Fitting a nanobody to the surface of DsrE

The site on the bacterial sulfur reduction protein DsrE poses a problem of mixed chemistry. Greasy side chains lie among charged ones, on a surface made of helices, strands and loops. A binder has to cover the greasy parts without burying polar groups that it cannot pair.

The target sequence is: MGKITIGAFPGLVGSLSLDFAVKLSEAAVKKGHSVDFWVSSNGTMLSKKGQRAFKDYSVLYKTLEELFKTGRFQACACEACAEARGYHKEDTMDGWIRKSMDWYLASCYNADRVLLIGGE

The starting binder, a 120-residue nanobody, is: DVQLVESGGGLVQPGGSLRLSCAASGFTDSIYLMGWFRQAPGKEREFIGSIRVSSNKAFYAVSEKGRFTISRDNSKNTLYLQMNSLRPEDTAVYYCAAADANIPNLYPYWGQGTLVTVSS

Co-folded model of the target and the binder:
């Protein structure tokens, strides 16, 4: 059992990078690891409440709801990045933390493995 | 100092009910989740569920069958676990835990536990 920190920048639509980040988190938790999940840039869209699944769009919020129920998953969105996109604290899906990059750096310092998933 | 003290454990007959309490002290504004775990003899610690401090919205483990209810008294800073229709397999030490948004380790704070024994 270990701790994994995963950071992701890509948005919800147009690539599978954020899907990969969330699915990797799910697999890690199923193997008994804990996951700190960080989103910045366009990835902050994942933290927005009111998302609705359409086939291959934005199904990831459902996976996050299940991950929060595992007791092994913690998610944080960059405050500045979210605010810049109009995602205010009241727009945030239950379970998410809003903090600066200092949270991500501290998470990385305490992690057994760190992955950063980039892209646009 | 954040401190969590569980109480309400004891011996109960199958089919009975029990309410566990977790008195919290030393909380800062960054405490955002409180949760219940249990550990049966010879088994791994099991997540039961958590409650978001800001909204009092509870999340339950995927395996939870609806016999347990988590609630919180904001005025007393006390977390509750209402357990109904108890069965011998519910025998375990029950732990209260809390998450801190400033600490990227999920559930850095734990109580000492309270023993629940379900036996006829």
């Amino acid at each position: 059992m270990g701790k994994i920190t995963i950071g992701a920048f890509p948005g919800l639509v147009g690539s599978l990078s954020l899907d990969f980040a969330v699915k990797l988190s799910e697999a890690a938790v199923k193997k008994g690891h804990s996951v700190d999940f960080w989103v910045s840039s366009n990835g902050t869209m994942l933290s927005k409440k009111g998302q609705r699944a359409f086939k291959d769009y934005s199904v990831l919020y459902k996976t996050l709801e299940e991950l929060f129920k595992t007791g092994r998953f913690q998610a944080c969105a960059c405050e500045a990045c979210a605010e810049a996109r109009g995602y205010h604290k009241e727009d945030t899906m239950d379970g998410w933390i809003r903090k600066s990059m200092d949270w991500y750096l501290a998470s990385c310092y305490n992690a057994d493995r760190v992955l950063l998933i980039g892209g646009e | 100092d954040v401190q969590l003290v569980e109480s309400g454990g004891g011996l109960v007959q199958p089919g009975g009910s029990l309410r566990l309490s977790c008195a919290a002290s030393g909380f800062t504004d960054s405490i955002y989740l409180m949760g219940w775990f249990r550990q049966a003899p010879g088994k791994e610690r099991e997540f039961i569920g958590s409650i978001r401090v800001s909204s009092n919205k509870a999340f339950y483990a995927v395996s939870e069958k609806g016999r347990f209810t988590i609630s919180r008294d904001n005025s007393k800073n006390t977390l509750y676990l209402q357990m109904n229709s108890l069965r011998p397999e519910d025998t375990a030490v029950y732990y209260c835990a809390a998450a801190d948004a400033n600490i990227p380790n999920l559930y850095p704070y734990w109580g000492q536990g309270t023993l629940v024994t379900v036996s006829s």

Every structure and binding effect here is computed rather than measured. Residues are numbered sequentially along each chain, and CDR1, CDR2 and CDR3 are the nanobody's binding loops. Each mutant is made from the best design so far, called the reference, and its swaps carry forward only if it improves on that design.

The first mutant changes binder Lys57 to Pro in CDR2, and Ala101 to Gly and Tyr107 to Phe in CDR3. The lysine forms a salt bridge with target Asp94, and the tyrosine rests on target Gly71. The alanine touches target Ile97 while its backbone hydrogen-bonds to target Trp103. Predicted affinity comes out far behind the reference. No reliable bound structure emerges, perhaps because proline and glycine alter the loops' shapes.

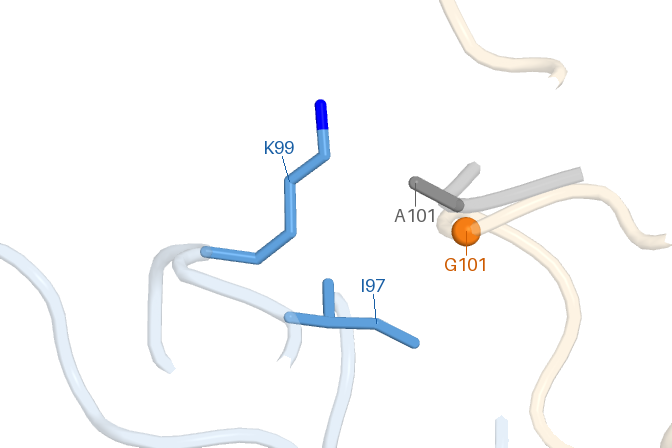
Binder Ala101 to Gly is overlaid on the earlier pose near target Ile97 and Lys99, with the old side chain gray, the new residue orange and the target blue. Throughout, dashed lines are the polar contacts of just the one model drawn; the text counts only contacts that most of the models share.

The next mutant combines binder Arg52 to Asn, Lys57 to Gln and Pro104 to Tyr. In CDR2, the arginine touches target Gly95 and bonds to the backbone of target Trp96, while the lysine pairs with target Asp94. The CDR3 proline sits against the target's helical Trp103, Ala106 and Ser107. Modelled binding greatly underperforms the reference. The binder cannot be placed with confidence, and no single swap can be blamed.

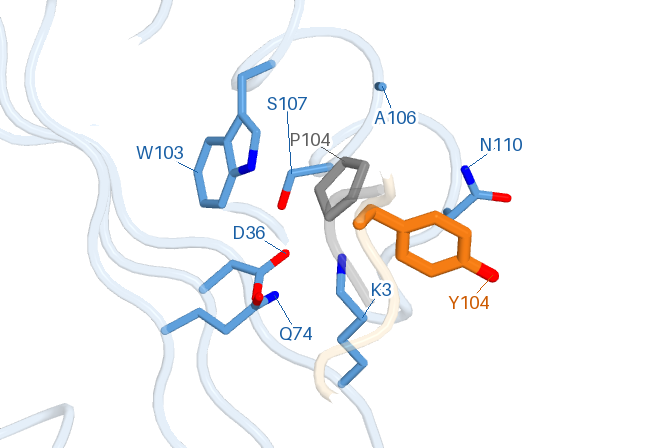
Binder Pro104 to Tyr is shown with target residues including Trp103, Ala106 and Ser107.

Binder Tyr32 to Pro, Asp100 to Gly and Leu106 to Tyr come next. The CDR1 tyrosine hydrogen-bonds to target Gln74 and leans on target Ile97. In CDR3, the aspartate grazes that glutamine, and the leucine lies across target Arg72, Phe73 and Gln74. Binding is predicted to be far weaker than the reference's. No convincing complex forms, possibly because several neighbors of the glutamine change at once.

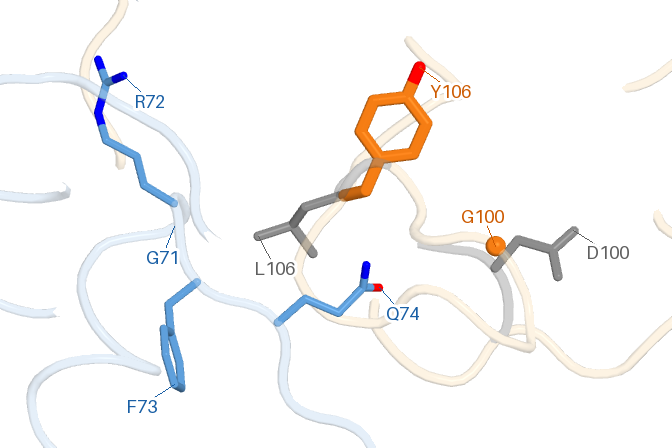
Binder Leu106 to Tyr and Asp100 to Gly are overlaid on the earlier pose beside target Gly71 through Gln74.

Another mutant changes only binder Pro104 to Asn, replacing the ring that meets target Trp103, Ala106 and Ser107. The nanobody is now expected to bind much less readily. Its position on the target becomes uncertain, suggesting that the proline's compact shape or stiff backbone matters.

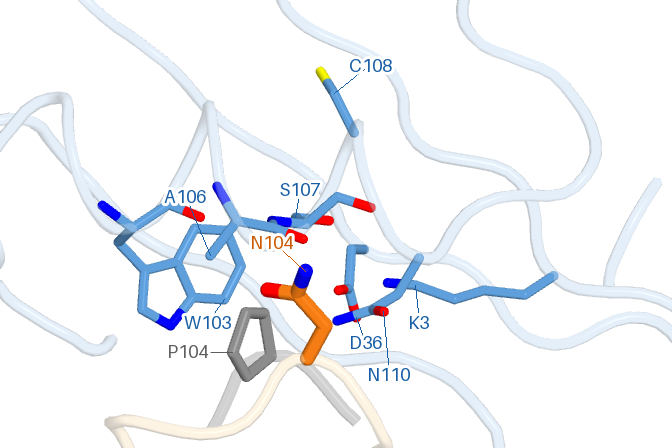
Binder Pro104 to Asn is overlaid on the earlier pose near target Trp103, Ala106 and Ser107.

Binder Tyr32 to Asp, Arg52 to His and Asn102 to Trp span all three loops. On the target, the tyrosine meets Gln74 and Ile97, the arginine meets Gly95 and Trp96, and the asparagine hydrogen-bonds to Lys99. Set against the reference, computed affinity falls far behind. There is no dependable structure to explain why.

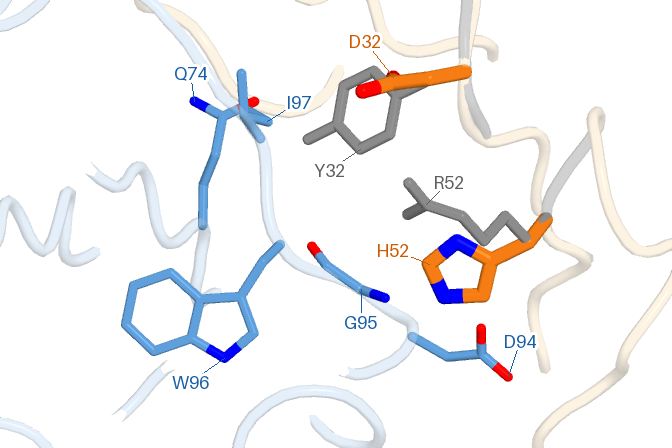
Binder Arg52 to His and Tyr32 to Asp are overlaid on the earlier pose near target Gln74 and Asp94 through Ile97.

The following mutant carries binder Arg52 to Phe, Asn105 to Tyr and Tyr107 to Phe. On the target, the arginine contacts Gly95 and Trp96, the asparagine skims Lys3, Asp36 and Gln74, and the tyrosine rests on Gly71. Predicted binding outperforms the reference, so all three swaps carry forward. Binder Phe52 lies against target Asp94 and Gly95, and the unchanged binder Phe59 gains contact with target Phe68 and Lys69. The other two new rings make only glancing contact. Better packing by CDR2 is a plausible cause, though this mutant cannot separate the swaps.

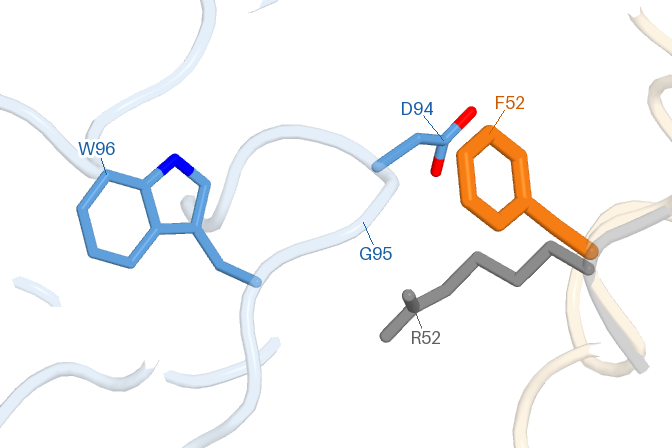
Binder Arg52 to Phe is shown beside target Asp94, Gly95 and Trp96.

Binder Pro104 to Asn returns on this new reference, where the proline touches target Trp103, Ala106 and Ser107 and its backbone bonds to target Lys3. Modelled binding is far weaker. The asparagine keeps those contacts and adds a hydrogen bond to the backbone of target Trp103, but binder Leu106 loses target Gln74. The extra bond probably cannot repay the loss of a rigid, nonpolar ring.

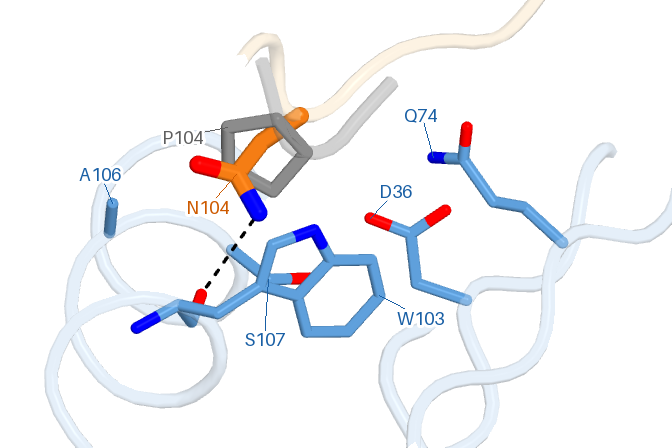
Binder Pro104 to Asn is shown with target Asp36, Gln74, Trp103, Ala106 and Ser107.

Binder Leu33 to Arg changes a CDR1 residue that has no lasting contact with the target. The nanobody is predicted to bind more readily, and this mutant becomes the reference. The arginine hydrogen-bonds to the backbone of target Phe68 and Phe73. Binder Phe52 also gains contact with target Phe68, and binder Ser55 bonds to target Asp94. Arginine likely helps because it is long enough to reach backbone oxygens and, unlike leucine, can donate hydrogen bonds to them.

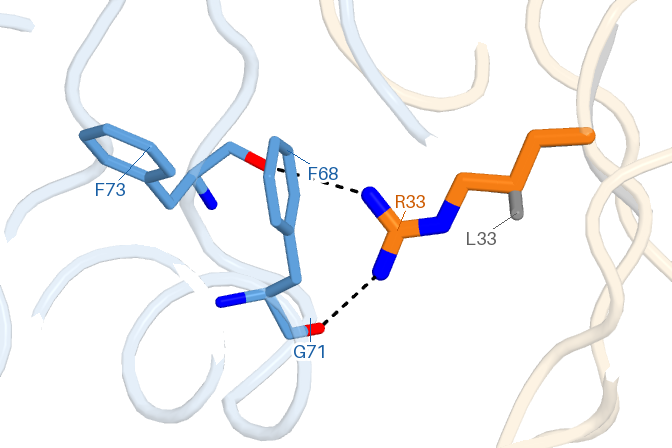
Binder Leu33 to Arg is shown with target Phe68, Gly71 and Phe73.

In CDR3, binder Ile103 to Tyr replaces a side chain that only brushes target Gln74 and Trp103. Predicted affinity comes out far behind the reference. The tyrosine brushes the same residues, so the contacts do not explain the loss.

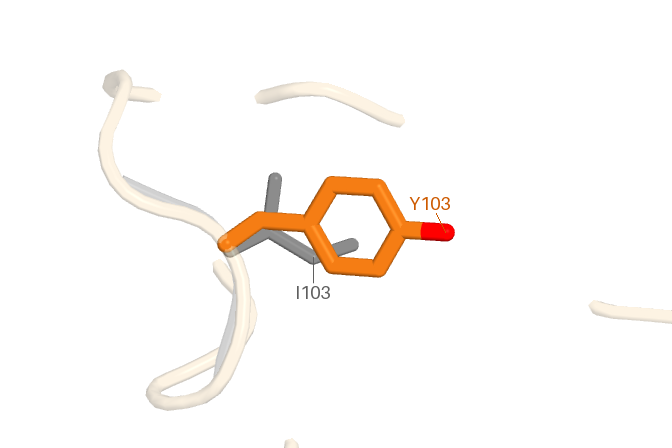
Binder Ile103 to Tyr is shown with no target residue close enough to draw.

Binder Lys57 to Arg, Ile103 to Tyr and Pro104 to Asn are then combined. The lysine now just grazes target Asp94, the isoleucine skims target Gln74 and Trp103, and the proline meets target Lys3 and the Trp103 helix. Computed binding underperforms the reference by a wide margin. The arginine forms salt bridges with target Glu65 and Asp94, while the tyrosine takes over the helix and bonds to target Lys3 and Asp36. However, binder Tyr32 loses its bond to target Gln74, and binder Ala101 leaves target Ile97. The new contacts seem to come at the expense of a better arrangement.

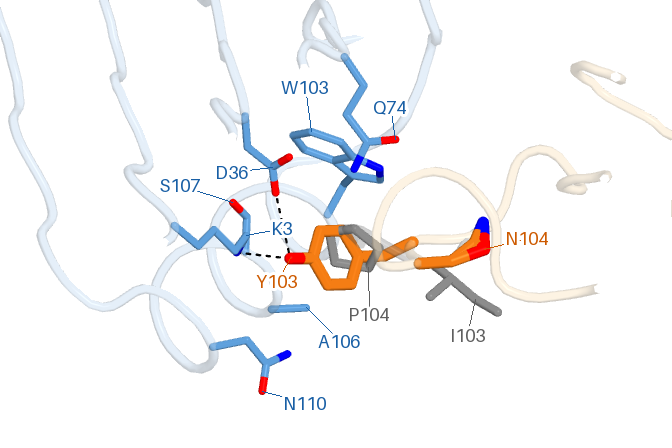
Binder Pro104 to Asn and Ile103 to Tyr are shown with target residues including Lys3, Asp36, Gln74 and Trp103.

Binder Asp100 to Ser alters a CDR3 residue with no persistent target contact in the reference. Predicted binding is on par, and the aspartate stays. The serine finds no partner either, so the charge here probably matters little.

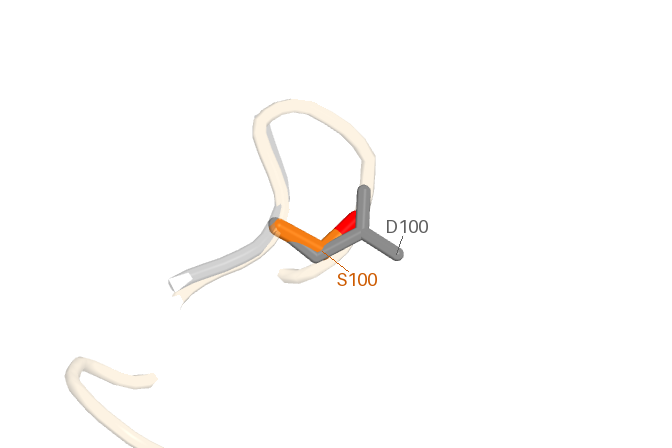
Binder Asp100 to Ser is shown with no target residue within drawing range.

Binder Leu106 to Gln changes the side chain lying across target Arg72, Phe73 and Gln74. The nanobody is expected to bind less readily. The glutamine keeps that packing and adds hydrogen bonds to target Asp36 and the backbone of target Val35 and Phe73. An amide must shed water to enter an interface, and these bonds may not cover that cost.

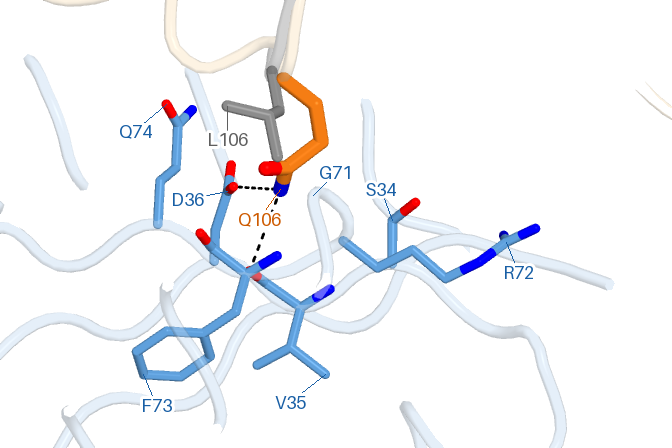
Binder Leu106 to Gln is shown with target Ser34 through Asp36 and Gly71 through Gln74.

Binder Leu106 to Glu replaces the same leucine over target Arg72, Phe73 and Gln74. Modelled affinity comes out far behind the reference. No trustworthy complex results. A charge is harder to bury than an amide, and target Asp36 may also repel it.

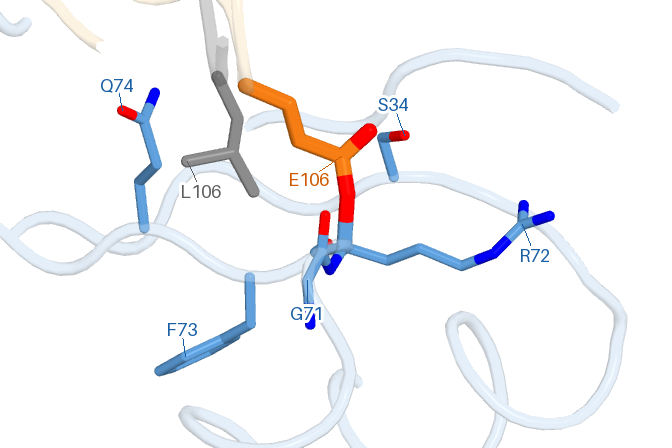
Binder Leu106 to Glu is shown with target Ser34 and Gly71 through Gln74.

In CDR2, binder Lys57 to Tyr replaces the lysine that lightly touches target Asp94. Predicted binding greatly underperforms the reference. The tyrosine makes no lasting contact. Lost charge attraction may contribute, but so faint a contact does not fully explain the drop.

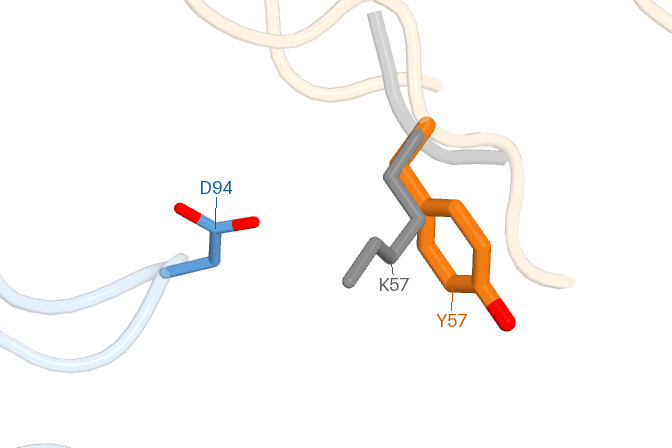
Binder Lys57 to Tyr is shown near target Asp94.

Another mutant joins binder Tyr32 to Thr, Arg33 to Ser and Ala101 to Lys. On the target, the tyrosine meets Gln74 and Ile97, the arginine bonds to the backbone of Phe68 and Phe73, and the alanine meets Ile97 and Trp103. Computed binding is far weaker than the reference's. The binder finds no clear placement. The shorter CDR1 side chains may fall short of their partners, or the lysine may crowd the interface.

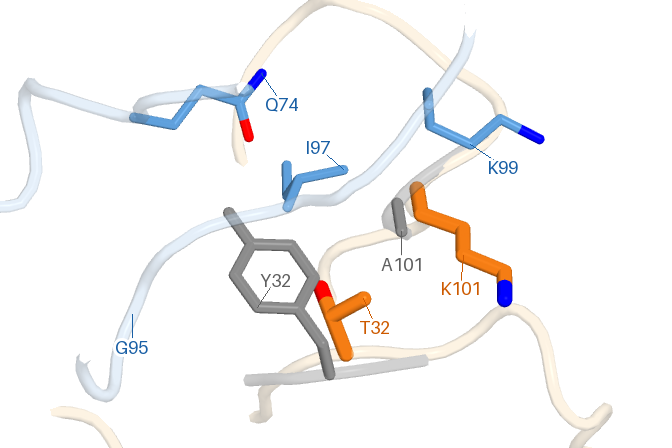
Binder Ala101 to Lys and Tyr32 to Thr are shown with target Gln74, Gly95, Ile97 and Lys99.

Binder Leu106 to Ile moves a branch in the side chain covering target Arg72, Phe73 and Gln74. The nanobody is predicted to bind about as before, and the leucine stays. The isoleucine loses target Phe73, while binder Tyr105 and Phe107 settle against target Lys3 and Gly71 respectively. Similar size and greasiness apparently suffice.

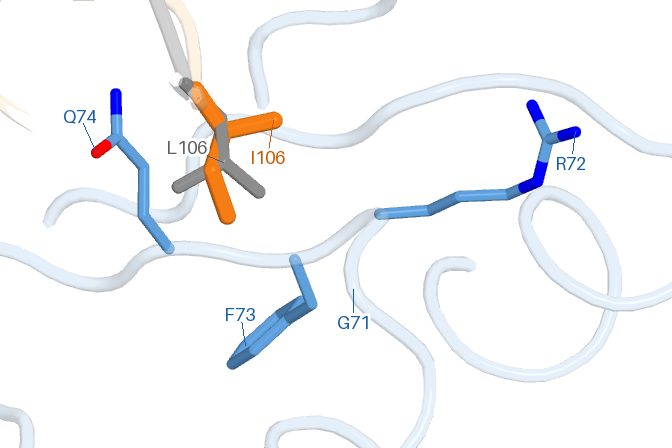
Binder Leu106 to Ile is shown with target Gly71 through Gln74.

Binder Phe52 to Lys replaces the ring that meets target Phe68, Asp94 and Gly95. Predicted affinity comes out far behind the reference. No reliable complex appears, despite the chance of pairing with the aspartate. The starting arginine was also positive and did dock, so the trouble may be lysine's lack of a flat packing face.

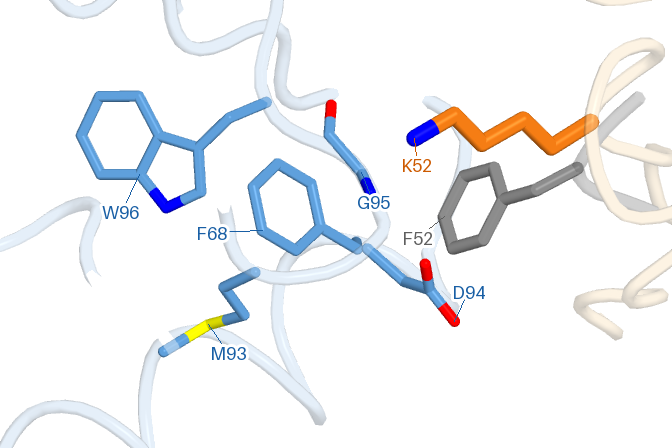
Binder Phe52 to Lys is shown with target Phe68 and Met93 through Trp96.

The best design overall carries Leu33 to Arg, Arg52 to Phe, Asn105 to Tyr and Tyr107 to Phe. Its predicted binding is far better than the starting design's, and its interface is modelled with moderate confidence.

Its sequence is: DVQLVESGGGLVQPGGSLRLSCAASGFTDSIYRMGWFRQAPGKEREFIGSIFVSSNKAFYAVSEKGRFTISRDNSKNTLYLQMNSLRPEDTAVYYCAAADANIPYLFPYWGQGTLVTVSS

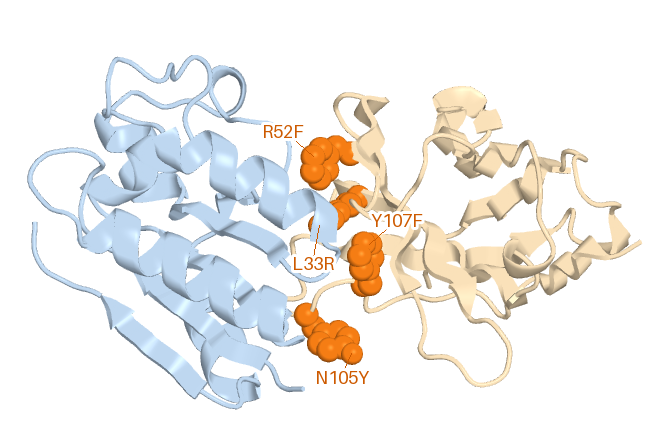
The whole final complex shows the target in pale blue and the binder in pale orange, with side chains that differ from the start as orange spheres.

Against this target, the predictions favor nonpolar packing combined with hydrogen bonds to the target's backbone. On the binder, that means a rigid proline at 104 against the target's Trp103 helix, leucine or isoleucine at 106 over target Arg72 and Gln74, and phenylalanine at 52 against target Phe68, Asp94 and Gly95. At binder position 33, they favor arginine, a long donor that reaches the backbone of target Phe68 and Phe73.

Binder Tyr32, Phe47, Ser55, Phe59, Ala101 and Asn102 complete the modelled interface, though none is tested alone. The predictions also favor keeping binder Lys57 and Ile103, where tyrosine is costly even though the original residues hardly meet the target. They argue against asparagine at binder position 104, polar or acidic side chains at 106 and lysine at 52, even where a swap offers extra hydrogen bonds.